User: The target is Receptor-transporting protein 2 from Passeriformes.

Target sequence: MVTATSTAPGGTMMSWQDIFKEKLAEMHVTEQWTLQEDDTLRVKALSPHWKEFVQRCALGRFQCSQCCHKWTSAKVLILFHMRQCPGWGIIRMRVFRQECRRCPNPQLEYPEFSLETVERILHNLMDVVGPGDCKEELR

Starting minibinder: MLEELEKRYKKVYKKMSDKKEAEIFKYVFEKFKKILEGGSSSSVSLRFSIGGEDFYFEPDPFSSDKPEIAKEFLKDLINKVYDKLNQ

Predicted starting complex, target first:
Amino acid sequence: MVTATSTAPGGTMMSWQDIFKEKLAEMHVTEQWTLQEDDTLRVKALSPHWKEFVQRCALGRFQCSQCCHKWTSAKVLILFHMRQCPGWGIIRMRVFRQECRRCPNPQLEYPEFSLETVERILHNLMDVVGPGDCKEELR
Amino acid sequence: MLEELEKRYKKVYKKMSDKKEAEIFKYVFEKFKKILEGGSSSSVSLRFSIGGEDFYFEPDPFSSDKPEIAKEFLKDLINKVYDKLNQ
């Protein structure tokens, strides 16, 4: 089961996978794509035949689990590694957390994204992948 | 789209009673308006507080998404201040 989280307007949780599936249908993508959250991803640590897409300035909303302080940041980092083959593809995603700057003992908090933000990011991601692009650039 | 954001900004700004927060709100809006109008390519890094919430914006020099991110940020800010005033 996909465990990626995002927040749609109105308080109903839509997963990244739900939004991704709708985006693929909208773009008429016929390949079988999966999207999985993978907290082990590291920037520039790419396996052979994989591509990297880095969203550096995503708009995310946070609330500290300890002191309930809220902050909004337009510098949330999201890392995607993608592998596309004929008829199928895999995307691994890591959403980077942030710590509360007001809490004396901060924990890393997971951001909430609007539907609009997630849709824009996934659209840009699929533009990078491109149809039938299995040509791997030398690294 | 900027026109709709500016219209809503003006309505919210007019209702703000906290003068310090209103000055911050105006400053932020004018900075992002310039970004959205394509007149400034300067890096803008902002850290501020309105309504007890902290806001962070930093430019990404490697991204063509800057106008869209600025629009999302500004929309989110305007909506939050609007909601607070209509408690």

Advisor: Every structure and every verdict on binding here comes from computation, with no experimental measurement behind it.

User: What does E68S do to the binder?

Advisor: E68S scores above the starting design and becomes the baseline. In binder helix 3, glutamate lies against target R120 without forming a salt bridge, while serine only grazes it. Less contact does not obviously explain the gain.

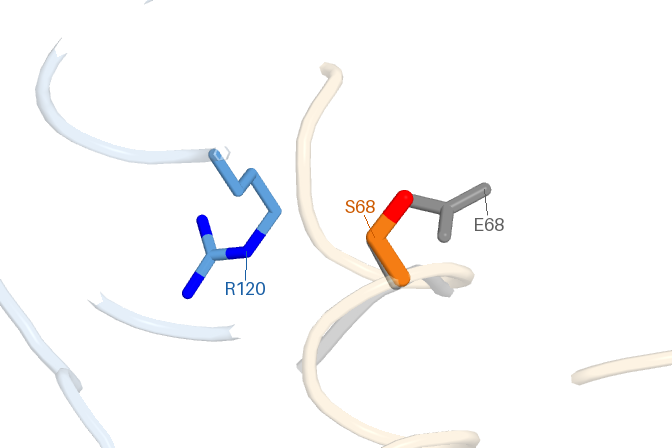
E68S beside target R120, with the old side chain gray, the new one orange and the target blue. Each close-up shows one of several predicted models, with close polar atoms joined by dashes; the description keeps to bonds found in a majority of the models.

User: How about E53H?

Advisor: E53H falls far below the baseline. On binder strand 2, E53 rests against target K70 and W71 and hydrogen-bonds to target T72. With histidine, no reliable complex is predicted, suggesting that this spot needs glutamate's charge or shape.

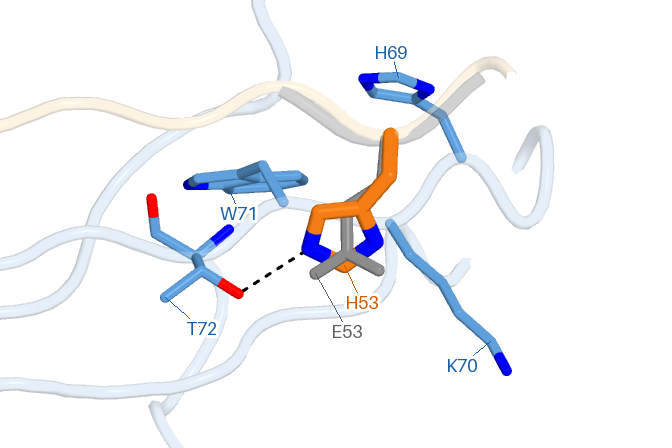
E53H with target H69, K70, W71 and T72.

User: And S45K+S49T+G52D?

Advisor: This variant scores above the baseline, and all three substitutions carry forward. Binder positions 45 and 49 have no consistent target contact before or after. Loop residue 52 goes from brushing the target to making a backbone hydrogen bond with target H69. That may help, though its contribution is not isolated.

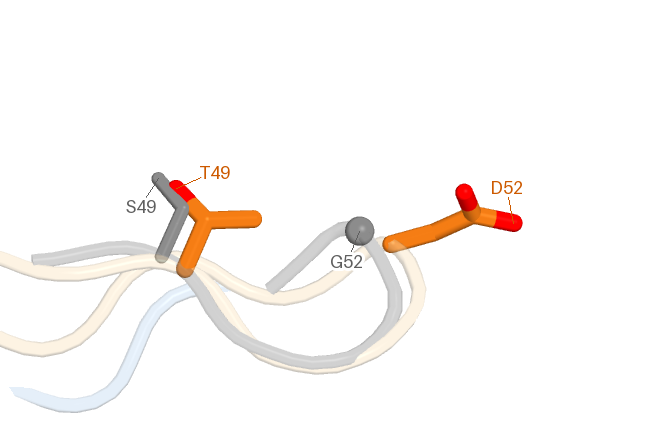
G52D and S49T, with no target residue near enough to draw.

User: What happens with E53Q+D65W+F73Y?

Advisor: It lands far below the baseline, without a dependable binding geometry. Glutamine removes the charge at binder position 53. In helix 3, tryptophan replaces an aspartate that pairs with target R120 and hydrogen-bonds to target N124, and tyrosine adds a hydroxyl to the ring touching target L59. Any of these could be responsible.

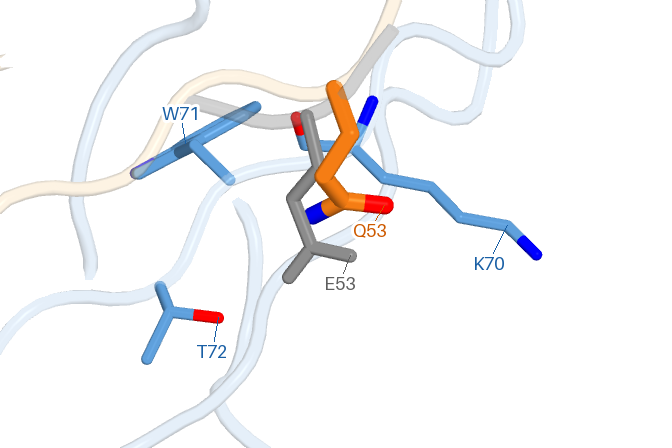
E53Q with target K70, W71 and T72.

User: What about K66R?

Advisor: K66R scores about level with the baseline, which stays. This helix 3 position keeps its positive charge, and neither side chain steadily touches the target.

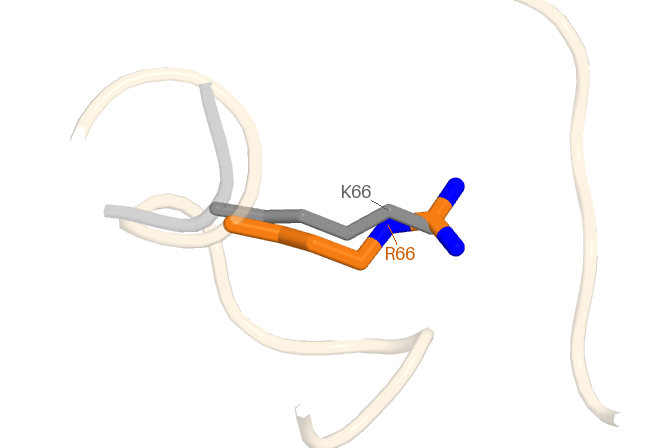
K66R, with no target residue within drawing range.

User: How does D54E+F73A+K75H fare?

Advisor: Far below the baseline, and its placement on the target is uncertain. Binder D54 on strand 2 pairs its backbone with target K70 and T72, hydrogen-bonds to target H69 and forms a salt bridge with target R102. A longer acid may fit that network poorly. However, the variant also removes the ring against target L59 and the lysine paired with target E116.

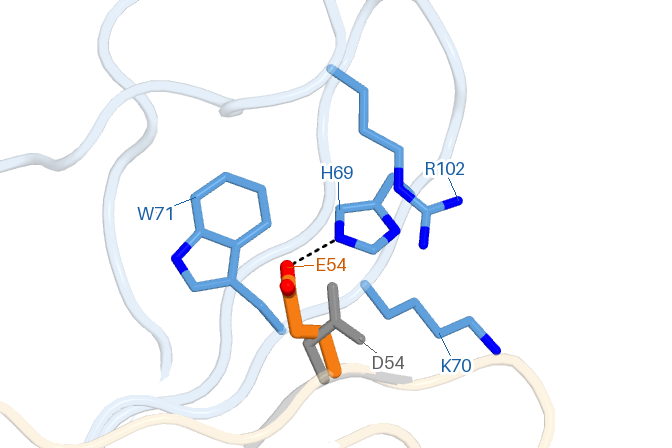
D54E with target H69, K70, W71 and R102.

User: And E53L+D54E+D65E?

Advisor: The score drops far below the baseline, and no trustworthy complex emerges. Leucine at binder position 53 has no side-chain hydrogen-bonding group, while the acids at 54 and 65 each lengthen by one carbon. Reach may matter as well as charge, but the effects cannot be separated.

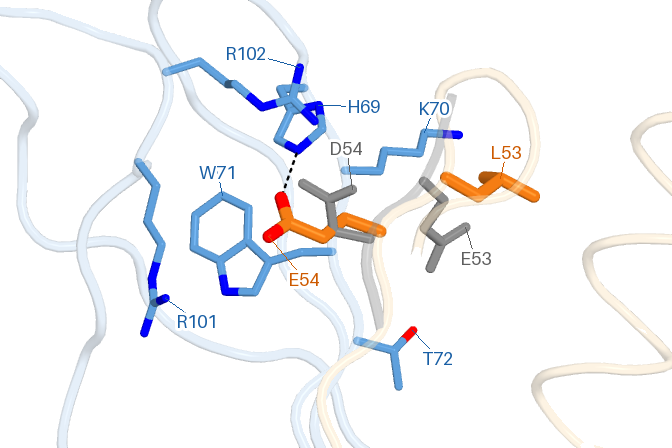
D54E and E53L with target H69, K70, W71, T72, R101 and R102.

User: What does R47E+I69V+D76A do?

Advisor: It scores above the baseline and replaces it. On binder strand 1, R47 sits near target R101, positive against positive, and glutamate turns that into a salt bridge. In helix 3, valine touches target C57 more lightly than isoleucine, and alanine gives up D76's salt bridge to target R61, which binder E53 now takes over.

Binder D65 also gains a hydrogen bond to target Q55, while binder D52 and K80 lose theirs to target H69 and T72. Better charge matching is a plausible reason for the gain, though no single substitution can be credited.

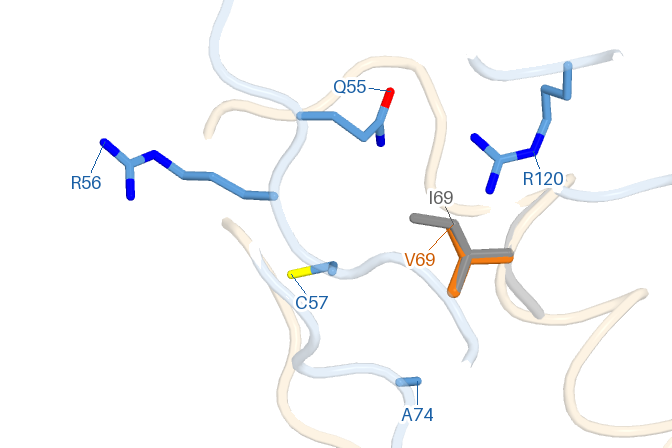
I69V with target Q55, R56, C57, A74 and R120.

User: How about E47M+D60S+K75E?

Advisor: That combination scores below the baseline. Methionine loses the salt bridge to target R101, and serine loosens the binder loop's contact with target R56 and C57. Glutamate at binder position 75 puts like charges together at target E116, where lysine makes a salt bridge. Binder K71 pairs with E116 instead, apparently without making up the loss.

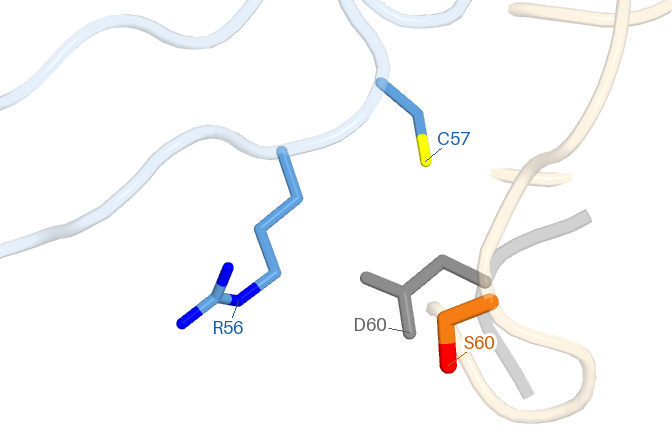
D60S with target R56 and C57.

User: And S40D+F62Y+P67I?

Advisor: The score is essentially unchanged, so the baseline stands. These binder positions, two in loops and one in helix 3, make no stable target contact in either form. Binder D65 settles against target R120, to no evident benefit.

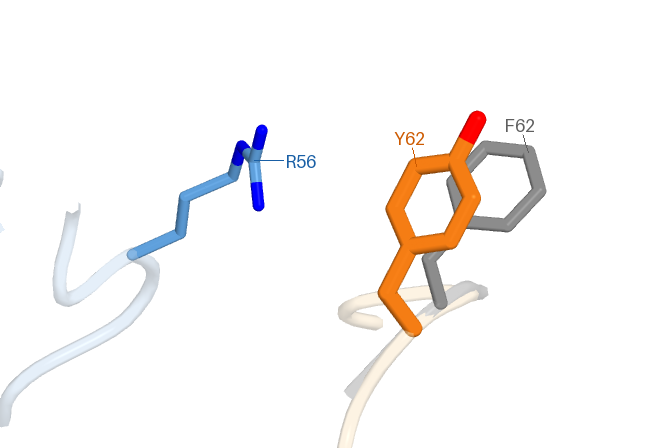
F62Y near target R56.

User: What comes of D54N+E72L+A76S?

Advisor: It scores far below the baseline. Asparagine at binder position 54 keeps the backbone pairing but loses the contacts with target H69 and R102. In helix 3, leucine touches target E116 but gives up E72's hydrogen bond to target T117 and salt bridge to target R120. Position 76 remains peripheral, so the two lost acids are the likelier cause.

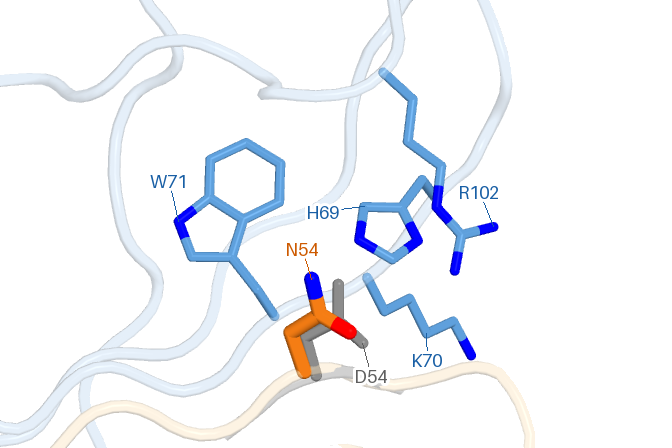
D54N with target H69, K70, W71 and R102.

User: What about T49S+G51L+P59V?

Advisor: It roughly ties the baseline and is not kept. Binder positions 49 and 51 still lack steady target contacts, while valine in the loop at 59 sits closer against target C57 than proline does. New salt bridges join binder D52 to target R102 and binder K71 to target E116, so added contacts need not raise predicted affinity.

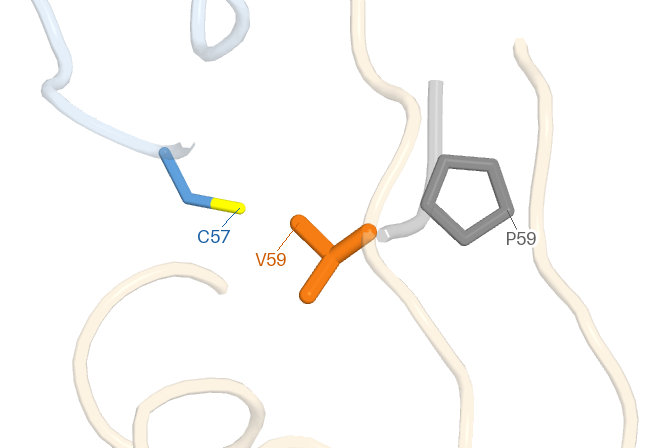
P59V beside target C57.

User: And F55Y+K71I+F73A?

Advisor: This one ends up far below the baseline, with no convincing docked arrangement. Binder F55 on strand 2, which lies against target T72, gains a hydroxyl, and binder F73 loses the ring that meets target L59. Binder K71 only skims target E116, so the aromatic substitutions seem the stronger suspects.

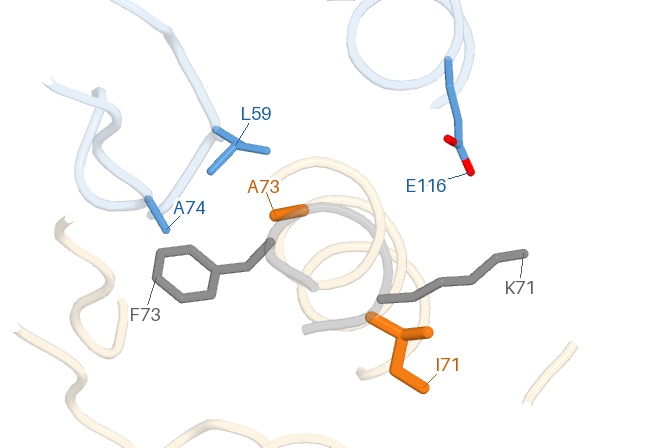
F73A and K71I laid onto the baseline's pose, with target L59, A74 and E116.

User: How does D52E+E53R+E72D do?

Advisor: It also scores far below the baseline. Arginine at binder position 53 loses the salt bridge to target R61 and the hydrogen bond to target T72, and brings positive charge near target R61 and K70. The shorter D72 still pairs with target R120 but loses target T117, and binder F73 shifts off target L59. A backbone hydrogen bond from binder E52 to target H69 does not appear to compensate.

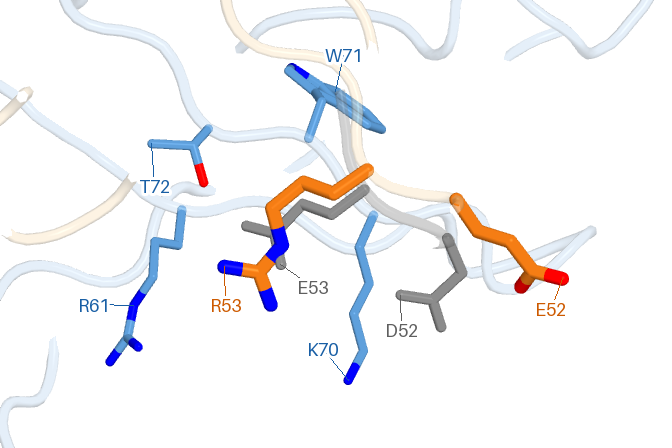
E53R and D52E with target R61, K70, W71 and T72.

User: What about F57W+E58Q+S68I?

Advisor: It scores about even with the baseline, which is retained. Tryptophan on binder strand 2 meets target A74 as phenylalanine does, and isoleucine, like the baseline's serine, rests on target R120. Loop residue Q58 still touches target K75 but loses the salt bridge. The contacts of binder F73 with target L59 and binder K75 with target E116 also vanish, so these may be dispensable here.

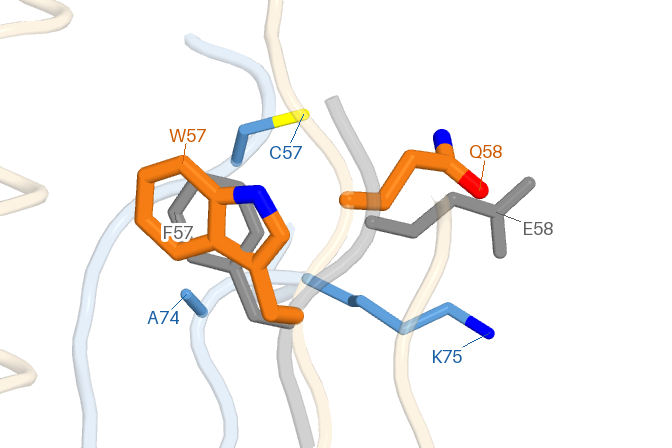
E58Q and F57W with target C57, A74 and K75.

User: And K71R?

Advisor: K71R makes no appreciable difference, and the baseline holds. The helix 3 lysine has only a glancing contact with target E116, and arginine has no steady one, so there seems little to lose.

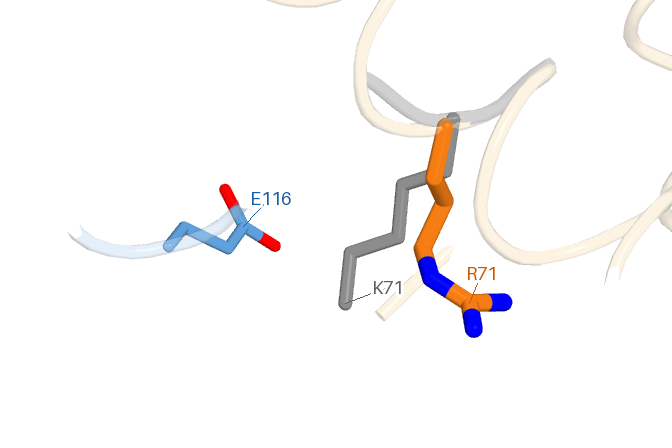
K71R near target E116.

User: Which design is best overall?

Advisor: The baseline carrying S45K+R47E+S49T+G52D+E68S+I69V+D76A, which scores far above the start and has a confidently predicted interface.

Its sequence: MLEELEKRYKKVYKKMSDKKEAEIFKYVFEKFKKILEGGSSSSVKLEFTIGDEDFYFEPDPFSSDKPSVAKEFLKALINKVYDKLNQ

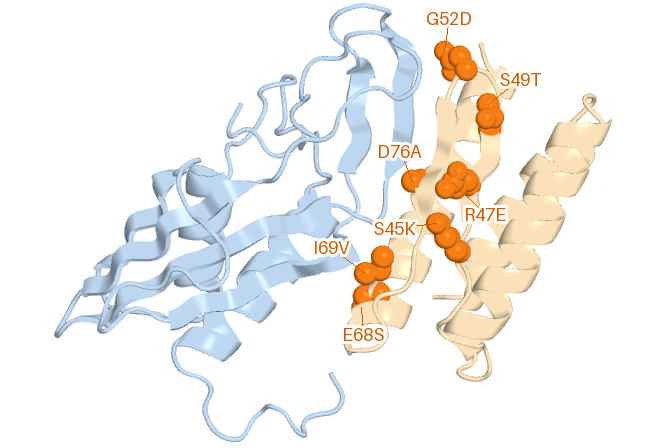
The final complex, with the target pale blue, the binder pale orange and the changed side chains as orange spheres.

User: What does this target want from a binder?

Advisor: The predictions favor a strand that pairs, through the backbones of binder D54 and Y56, with target K70, T72 and A74, plus acids facing the nearby positive residues. Binder E53 has the clearest support, since replacing it alone is very costly. Binder D54 toward target R102 and E47 toward target R101 also look useful, though they only change in combinations.

On helix 3, the favored design keeps D65 and E72 around target R120. It also keeps phenylalanine at binder positions 55 and 73, against target T72 and L59. Binder positions 66 and 71 accept arginine, and 57, 58 and 68 tolerate some change.

The predictions argue against placing like charges beside target R61, R101 or E116, and against neutralizing or resizing the acids at binder positions 53, 54, 65 and 72, even with substitutions that look conservative.